# Designing a nanobody against UvrC

The target is the GIY-YIG domain of UvrABC system protein C from Thermus thermophilus.

Target sequence: ETPGVYLWKRGEEVLYVGKAKSLRARVKSYFHAEGKARRIAEEATGLDFIATRDEVEALLLEANLIKAHRPLYNV

Starting nanobody, numbered sequentially along the chain: QVQLVESGGGLVQAGGSLRLSCAASGFGSFFFPMAWFRRAPGKEREFVAYIGILGTRKEYTDSVKGRFTISRDHAKNTVSLQMNSLRPEDTAVYYCAKDDRGLRSDFKYWGQGTRVTVSA

Backbone model:
Amino acid sequence: ETPGVYLWKRGEEVLYVGKAKSLRARVKSYFHAEGKARRIAEEATGLDFIATRDEVEALLLEANLIKAHRPLYNV
Amino acid sequence: QVQLVESGGGLVQAGGSLRLSCAASGFGSFFFPMAWFRRAPGKEREFVAYIGILGTRKEYTDSVKGRFTISRDHAKNTVSLQMNSLRPEDTAVYYCAKDDRGLRSDFKYWGQGTRVTVSA
Repeated sequence: ETPGVYLWKRGEEVLYVGKAKSLRARVKSYFHAEGKARRIAEEATGLDFIATRDEVEALLLEANLIKAHRPLYNV
Repeated sequence: QVQLVESGGGLVQAGGSLRLSCAASGFGSFFFPMAWFRRAPGKEREFVAYIGILGTRKEYTDSVKGRFTISRDHAKNTVSLQMNSLRPEDTAVYYCAKDDRGLRSDFKYWGQGTRVTVSA
């Protein structure tokens, strides 16, 4: 039950950055995902996590990673 | 350090079944796609089956569709290949491999293989 940020990657390319209140619960939800979420998981060759101290830290980290990487699937 | 280890090979009669397993260790996480390949005597290595990170994307070469099933267990860091209705032409050394770049391309990490022999 850890807040943080997760990154779906294809090789070295970051495809999507997301934030979660619980990283474990969010990853579990991808097993039943459809549409865009399923497509992201199926294109990816890696999934990385960065645990944070709290949800505020996760929000800030997510924003910075989206700005830095401009992932294909983040609008 | 990083290692893929296949097991479960053996000798089986045509029509029989075998279950291969590939254990992954040393990779830091098990969130990567995996594939099975095989090499028959005197032939080139060929693709058999592929499974995506979550296990929802599965692909098979035509000659094994309906007979082979790929699956994975994230708790055990393993990928399995259930082989049913085996034929003599399935005789080969079977290898598991880790997909680094996607798209059936360059597989960098391979196991040493497990031998499957299907007798007539």

All structures and binding effects described here are predicted, and none has been measured.

## D99A and S105G

What happens when D99A and S105G shorten two side chains in the binder's CDR3?

Prediction: Predicted affinity is higher, and this candidate becomes the incumbent, the best design so far. Position 99 only grazes target Thr45 before and after, and position 105 has no stable contact. Binder Thr56 gains packing against target Glu42. Removing a charge at the interface's edge may help, but neither replacement is tested alone.

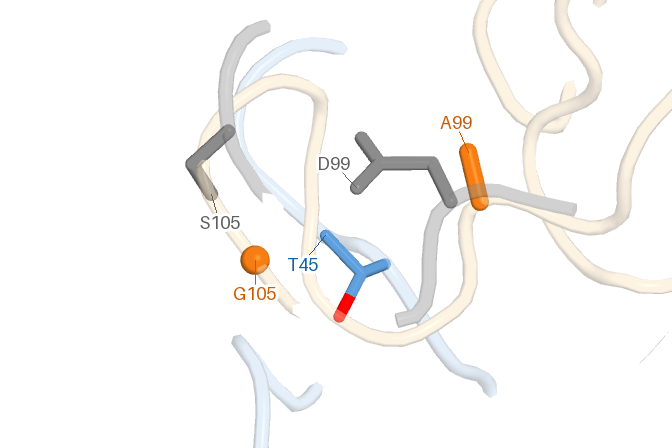
D99A and S105G with target Thr45, showing old side chains in gray, new ones in orange and the target in blue. These views use one predicted model apiece and draw its polar contacts as dashes; a bond that most other predictions lack is treated as absent in the text.

## I53P

How does I53P, a proline in CDR2, fare?

Prediction: It gives far lower predicted affinity. Binder Ile53 rests against target Trp8, Ala44, Thr45 and Gly46, whereas the candidate cannot be reliably placed. Proline may constrain the loop in a way this particular sequence cannot accommodate.

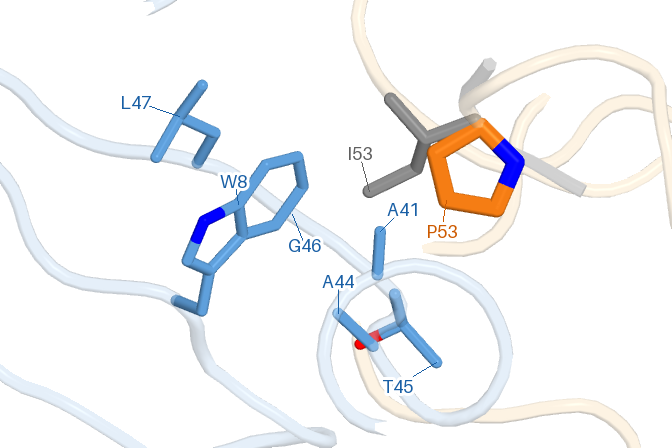
I53P with target Trp8, Ala44, Thr45 and Gly46.

## P33A and I53P

What if I53P comes with P33A in CDR1?

Prediction: Predicted affinity is higher, and both replacements are kept. Binder Pro53 covers the same patch as isoleucine, while binder Ala33 still packs against target Thr45 and adds a backbone hydrogen bond to it. Binder Ser29 and Phe31 now bond to target Leu47's backbone, and binder Asp100 to target Gly11's. Binder Leu54 loses target Ala41, and binder Thr56 loses target Glu42.

Since I53P alone fares poorly, P33A accounts for the rescue. Alanine has the backbone NH that proline lacks, which plausibly lets CDR1 pair with the target strand.

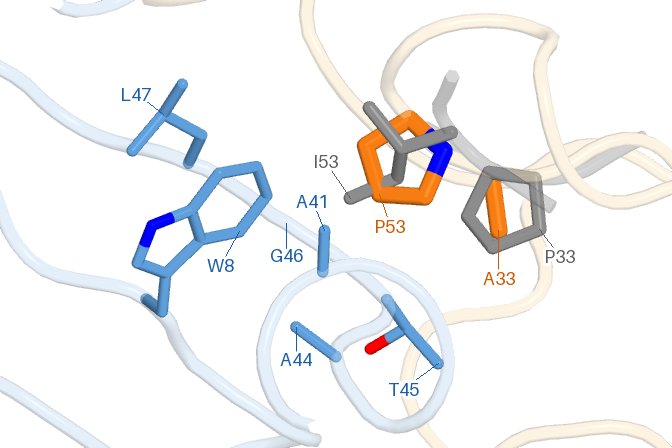
P33A and I53P with target Trp8, Thr45 and Leu47.

## T56L

What does T56L do in CDR2?

Prediction: The candidate has higher predicted affinity and becomes the incumbent. Threonine packs against target Phe31; leucine instead brushes target Tyr30, Phe31, Arg38, Ala41 and Glu42. Binder Arg57 loses its bond to target Glu42's backbone. Leucine may suit this partly aromatic surface, though such light contacts hardly explain the gain.

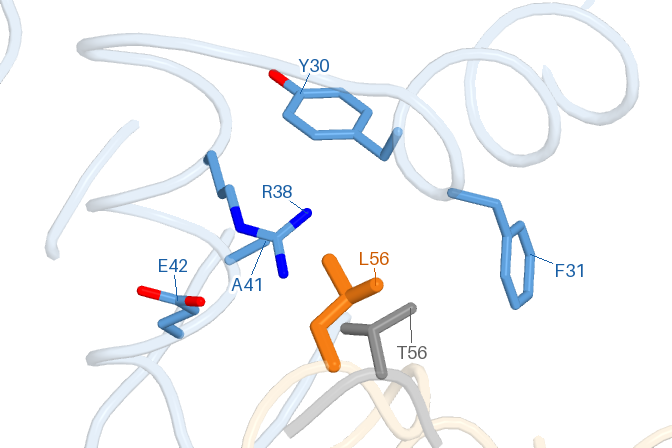
T56L with target Tyr30, Phe31, Arg38, Ala41 and Glu42.

## Y50F and P53D

How does CDR2 respond to Y50F with P53D?

Prediction: Predicted affinity is far lower, and no dependable binding arrangement emerges. Binder Tyr50 only skims target Ala44 and Thr45, but binder Pro53 fits closely against them and target Trp8. Burying aspartate there is probably costly, although Y50F may contribute.

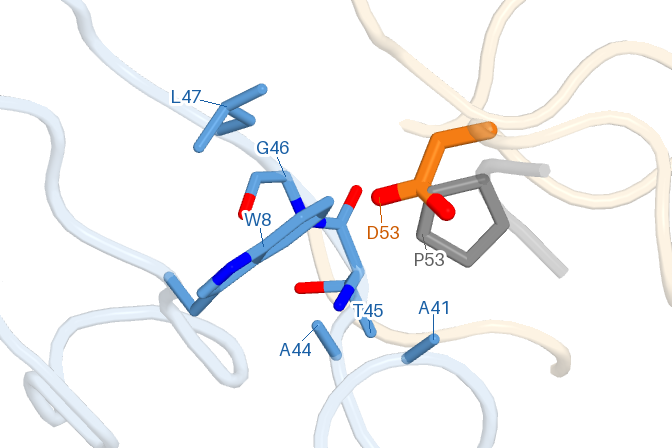
P53D with target Trp8, Ala44, Thr45 and Gly46.

## A99Q

What follows from A99Q in CDR3?

Prediction: Lower predicted affinity follows, so alanine stays. Glutamine presses against target Thr45, which alanine hardly reaches, but binder Ser29 loses its bond to target Leu47. The extra bulk may nudge CDR1 out of position.

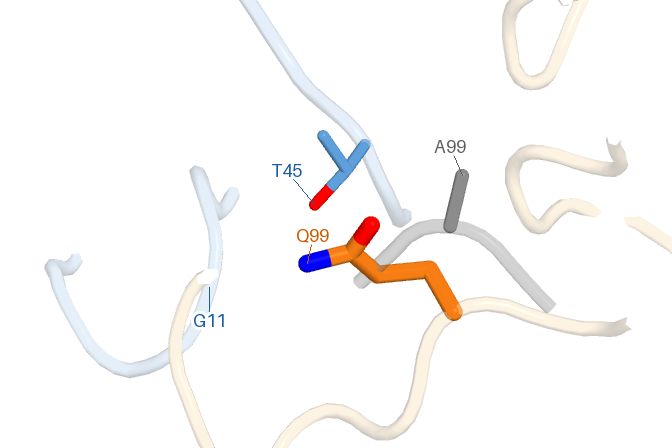
A99Q with target Gly11 and Thr45.

## L54F and R101S

How do L54F in CDR2 and R101S in CDR3 compare with the incumbent?

Prediction: Together they give lower predicted affinity. Phenylalanine retains leucine's contacts with target Trp8, Tyr30 and Phe31 and adds target Val27 and Leu47. Serine largely surrenders arginine's packing against target Gly11. Binder Ser29 loses its bond, and binder Pro53 loses target Gly46. Either replacement could be responsible.

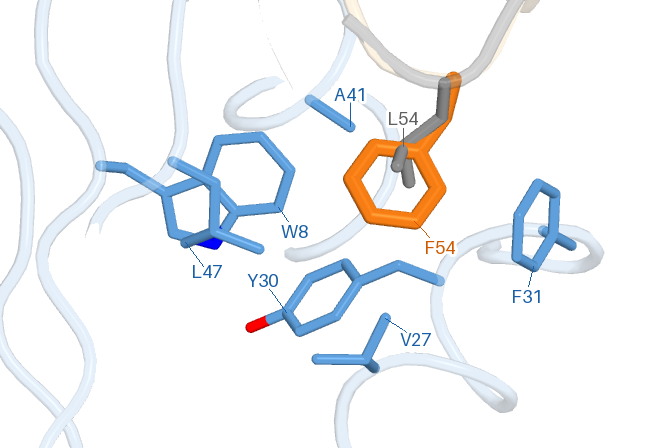
L54F with target Trp8, Val27, Tyr30, Phe31 and Leu47.

## R101N

What does R101N do by itself?

Prediction: Predicted affinity is about the same, and the incumbent stays. Arginine lies against target Gly11, while asparagine only brushes target Gly11, Glu12 and Thr45. That loop packing appears to contribute little.

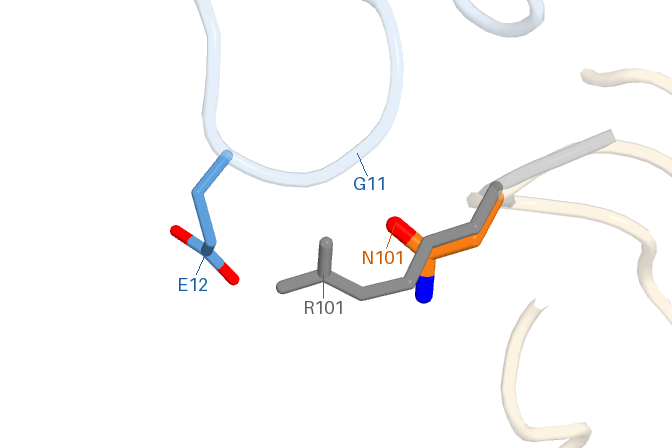
R101N with target Gly11 and Glu12.

## A33Y and D100K

What comes of A33Y in CDR1 with D100K in CDR3?

Prediction: Predicted affinity is far lower, with no trustworthy model of the complex. Binder Ala33 and Asp100 both use their backbones to bond to target Thr45. Tyrosine may crowd this close approach, but its effect cannot be separated from the charge reversal.

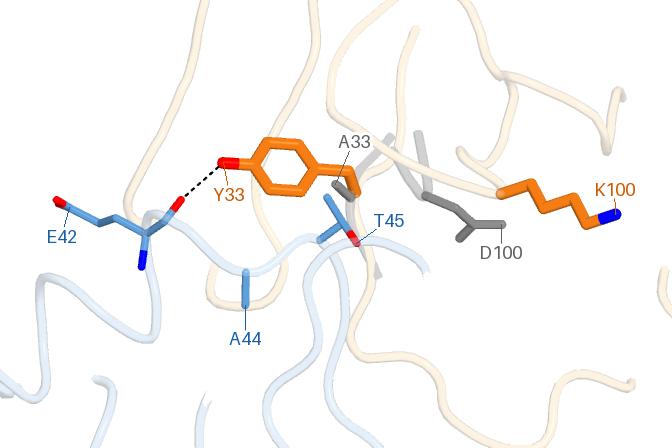
A33Y and D100K with target Glu42, Ala44 and Thr45.

## S29V and Y50N

How does a candidate with S29V in CDR1 and Y50N in CDR2 do?

Prediction: Its predicted affinity is far lower. Valine lacks the hydroxyl for serine's bond to target Leu47, and asparagine loses tyrosine's faint contacts. Packing rearranges too: binder Phe31 leaves target Val27, which binder Leu54 now reaches. Binder Tyr50 might support the nanobody's own loops, so either replacement could matter.

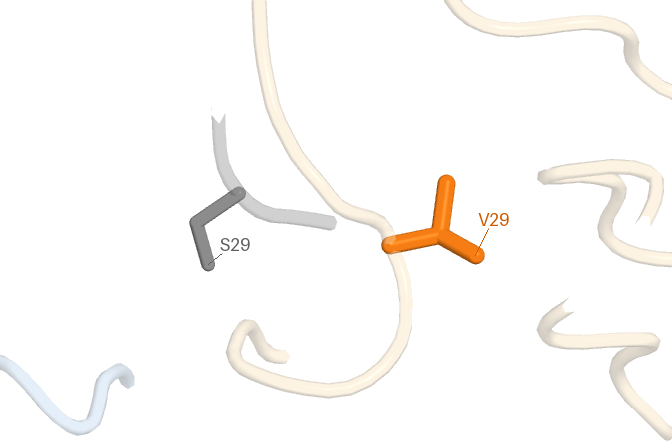
S29V, with the old binder overlaid on the new pose and no target residue near enough to draw.

## F31W and L54Y

What happens with larger side chains, F31W in CDR1 and L54Y in CDR2?

Prediction: The pair leaves predicted affinity far lower. Tryptophan keeps the backbone bond to target Leu47 and reaches target Lys28 and Phe31, but abandons target Phe49. Tyrosine adds a bond to target Val27's backbone. Binder Ser29, Pro53 and Arg57 all lose contacts, suggesting that the combined bulk disturbs the fit.

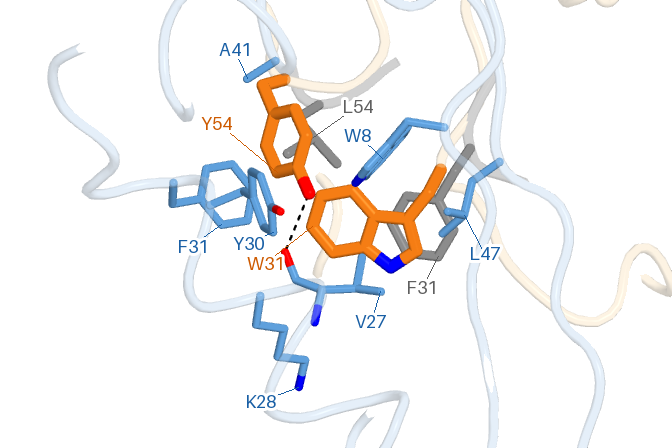
F31W and L54Y with target Trp8, Val27, Lys28, Tyr30 and Phe31.

## A33H and P53Q

What results from A33H in CDR1 with P53Q in CDR2?

Prediction: Predicted affinity is far lower, and the binder's placement becomes uncertain. Binder Ala33 and Pro53 both sit against target Thr45, where there is probably too little room for this larger, polar pair.

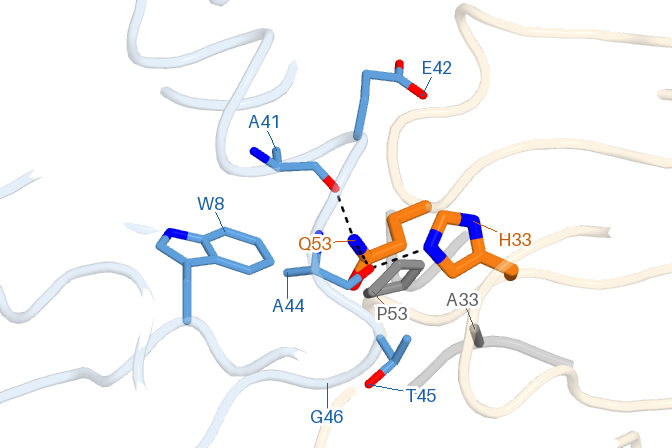
A33H and P53Q with target Trp8, Ala44, Thr45 and Gly46.

## F31V and A99H

How do F31V in CDR1 and A99H in CDR3 fare?

Prediction: They yield far lower predicted affinity. Valine preserves the backbone bond but packs against target Trp8 and Leu47 instead of Val27 and Phe49. Histidine, like alanine, scarcely meets target Thr45, and binder Ser29 loses its bond. Lost aromatic packing is a plausible cause, as is bulk at position 99.

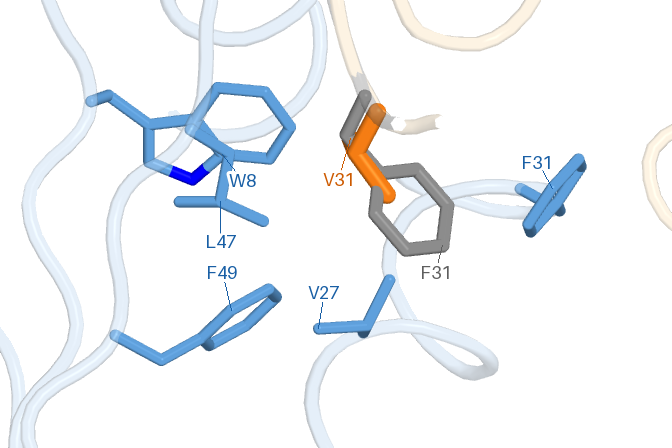
F31V with target Trp8, Val27, Leu47 and Phe49.

## Y50I and L56W

What is the effect of Y50I with L56W in CDR2?

Prediction: Predicted affinity is lower. Tryptophan packs against target Phe31, Arg38, Ala41 and Glu42, which leucine only brushes, while isoleucine loses tyrosine's light touch. Binder Ser29, Pro53 and Arg57 lose contacts, perhaps outweighing the gains; neither replacement can be singled out.

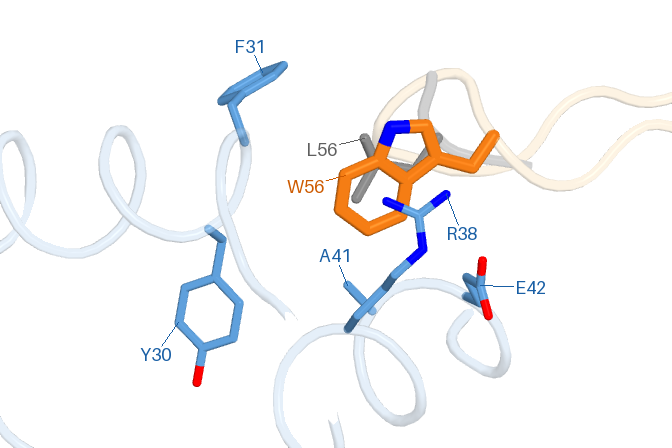
L56W with target Phe31, Arg38, Ala41 and Glu42.

## D100Y

What does D100Y do in CDR3?

Prediction: It leaves predicted affinity essentially unchanged and is not kept. Tyrosine preserves aspartate's backbone bonds to target Gly11 and Thr45, which may matter more than the side chain. It adds packing and a hydrogen bond with target Glu12, while binder Ser29 loses its bond.

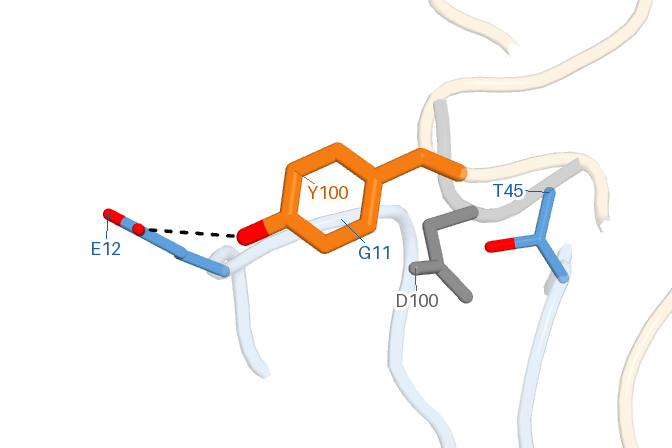
D100Y with target Gly11, Glu12 and Thr45.

## A33T and A99D

Where do A33T in CDR1 and A99D in CDR3 lead?

Prediction: They lead to far lower predicted affinity. Threonine keeps alanine's contacts and adds a bond to target Thr45, which position 99 still only grazes. However, binder Ser29 and Asp100 lose their hydrogen bonds. Restoring the charge at 99 or enlarging 33 may displace CDR3.

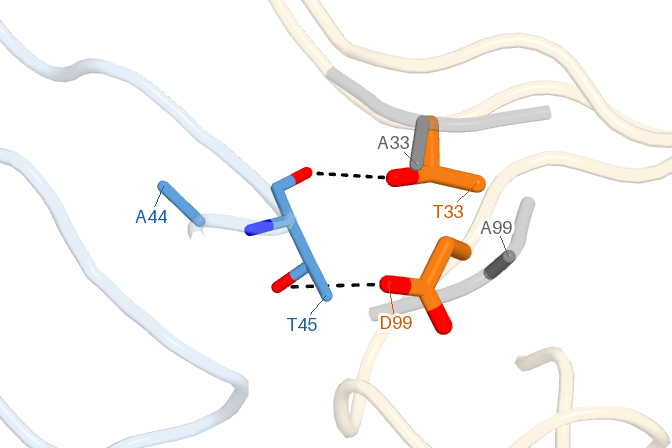
A33T and A99D with target Ala44 and Thr45.

## L56R

How does L56R in CDR2 compare with the incumbent?

Prediction: Predicted affinity is about level, so leucine stays. In place of leucine's light contacts, arginine bonds to the backbones of target Tyr30, Phe31 and Ala33 and forms a salt bridge with target Glu34. Repulsion from nearby target Arg38 and the cost of shedding water may cancel these gains.

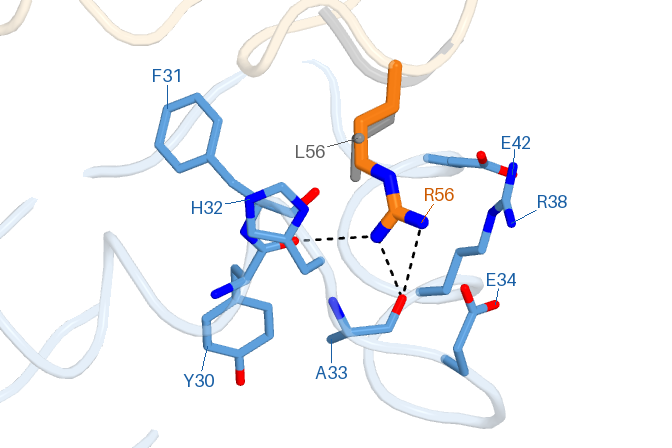
L56R with target Tyr30, Phe31, Ala33, Glu34 and Arg38.

## What the target wants from a binder

The best design carries P33A, I53P, T56L, D99A and S105G. Its interface is confidently modelled, and its predicted affinity is far higher than the starting nanobody's.

Final sequence: QVQLVESGGGLVQAGGSLRLSCAASGFGSFFFAMAWFRRAPGKEREFVAYIGPLGLRKEYTDSVKGRFTISRDHAKNTVSLQMNSLRPEDTAVYYCAKADRGLRGDFKYWGQGTRVTVSA

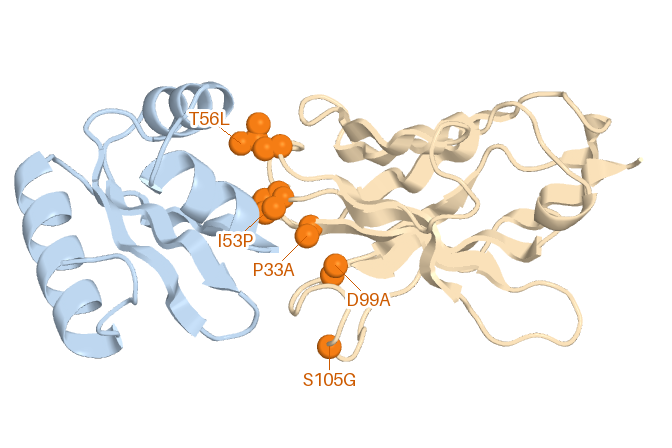
The final complex, with the target pale blue, the binder pale orange and the replaced side chains as orange spheres.

The predictions favor hydrogen bonds along the target's backbone: binder Ala33 to target Thr45, binder Ser29 and Phe31 to target Leu47, and binder Asp100 to target Gly11. Around these, they favor closely fitted hydrophobic side chains, with binder Phe31 against target Val27 and Phe49, and binder Pro53 and Leu54 against target Trp8. Proline at binder position 53 is favored only alongside alanine at 33. Alanine suits 99, leucine or arginine suits 56, and 100 and 101 tolerate some variation.

The predictions disfavor candidates with larger residues at 33 or 99, polar ones at 53, aromatics at 54, or replacements of binder Ser29, Phe31 or Tyr50, although most of that evidence comes from paired replacements. Extra contacts alone are a poor guide to predicted affinity, especially when existing hydrogen bonds to the target strand are lost.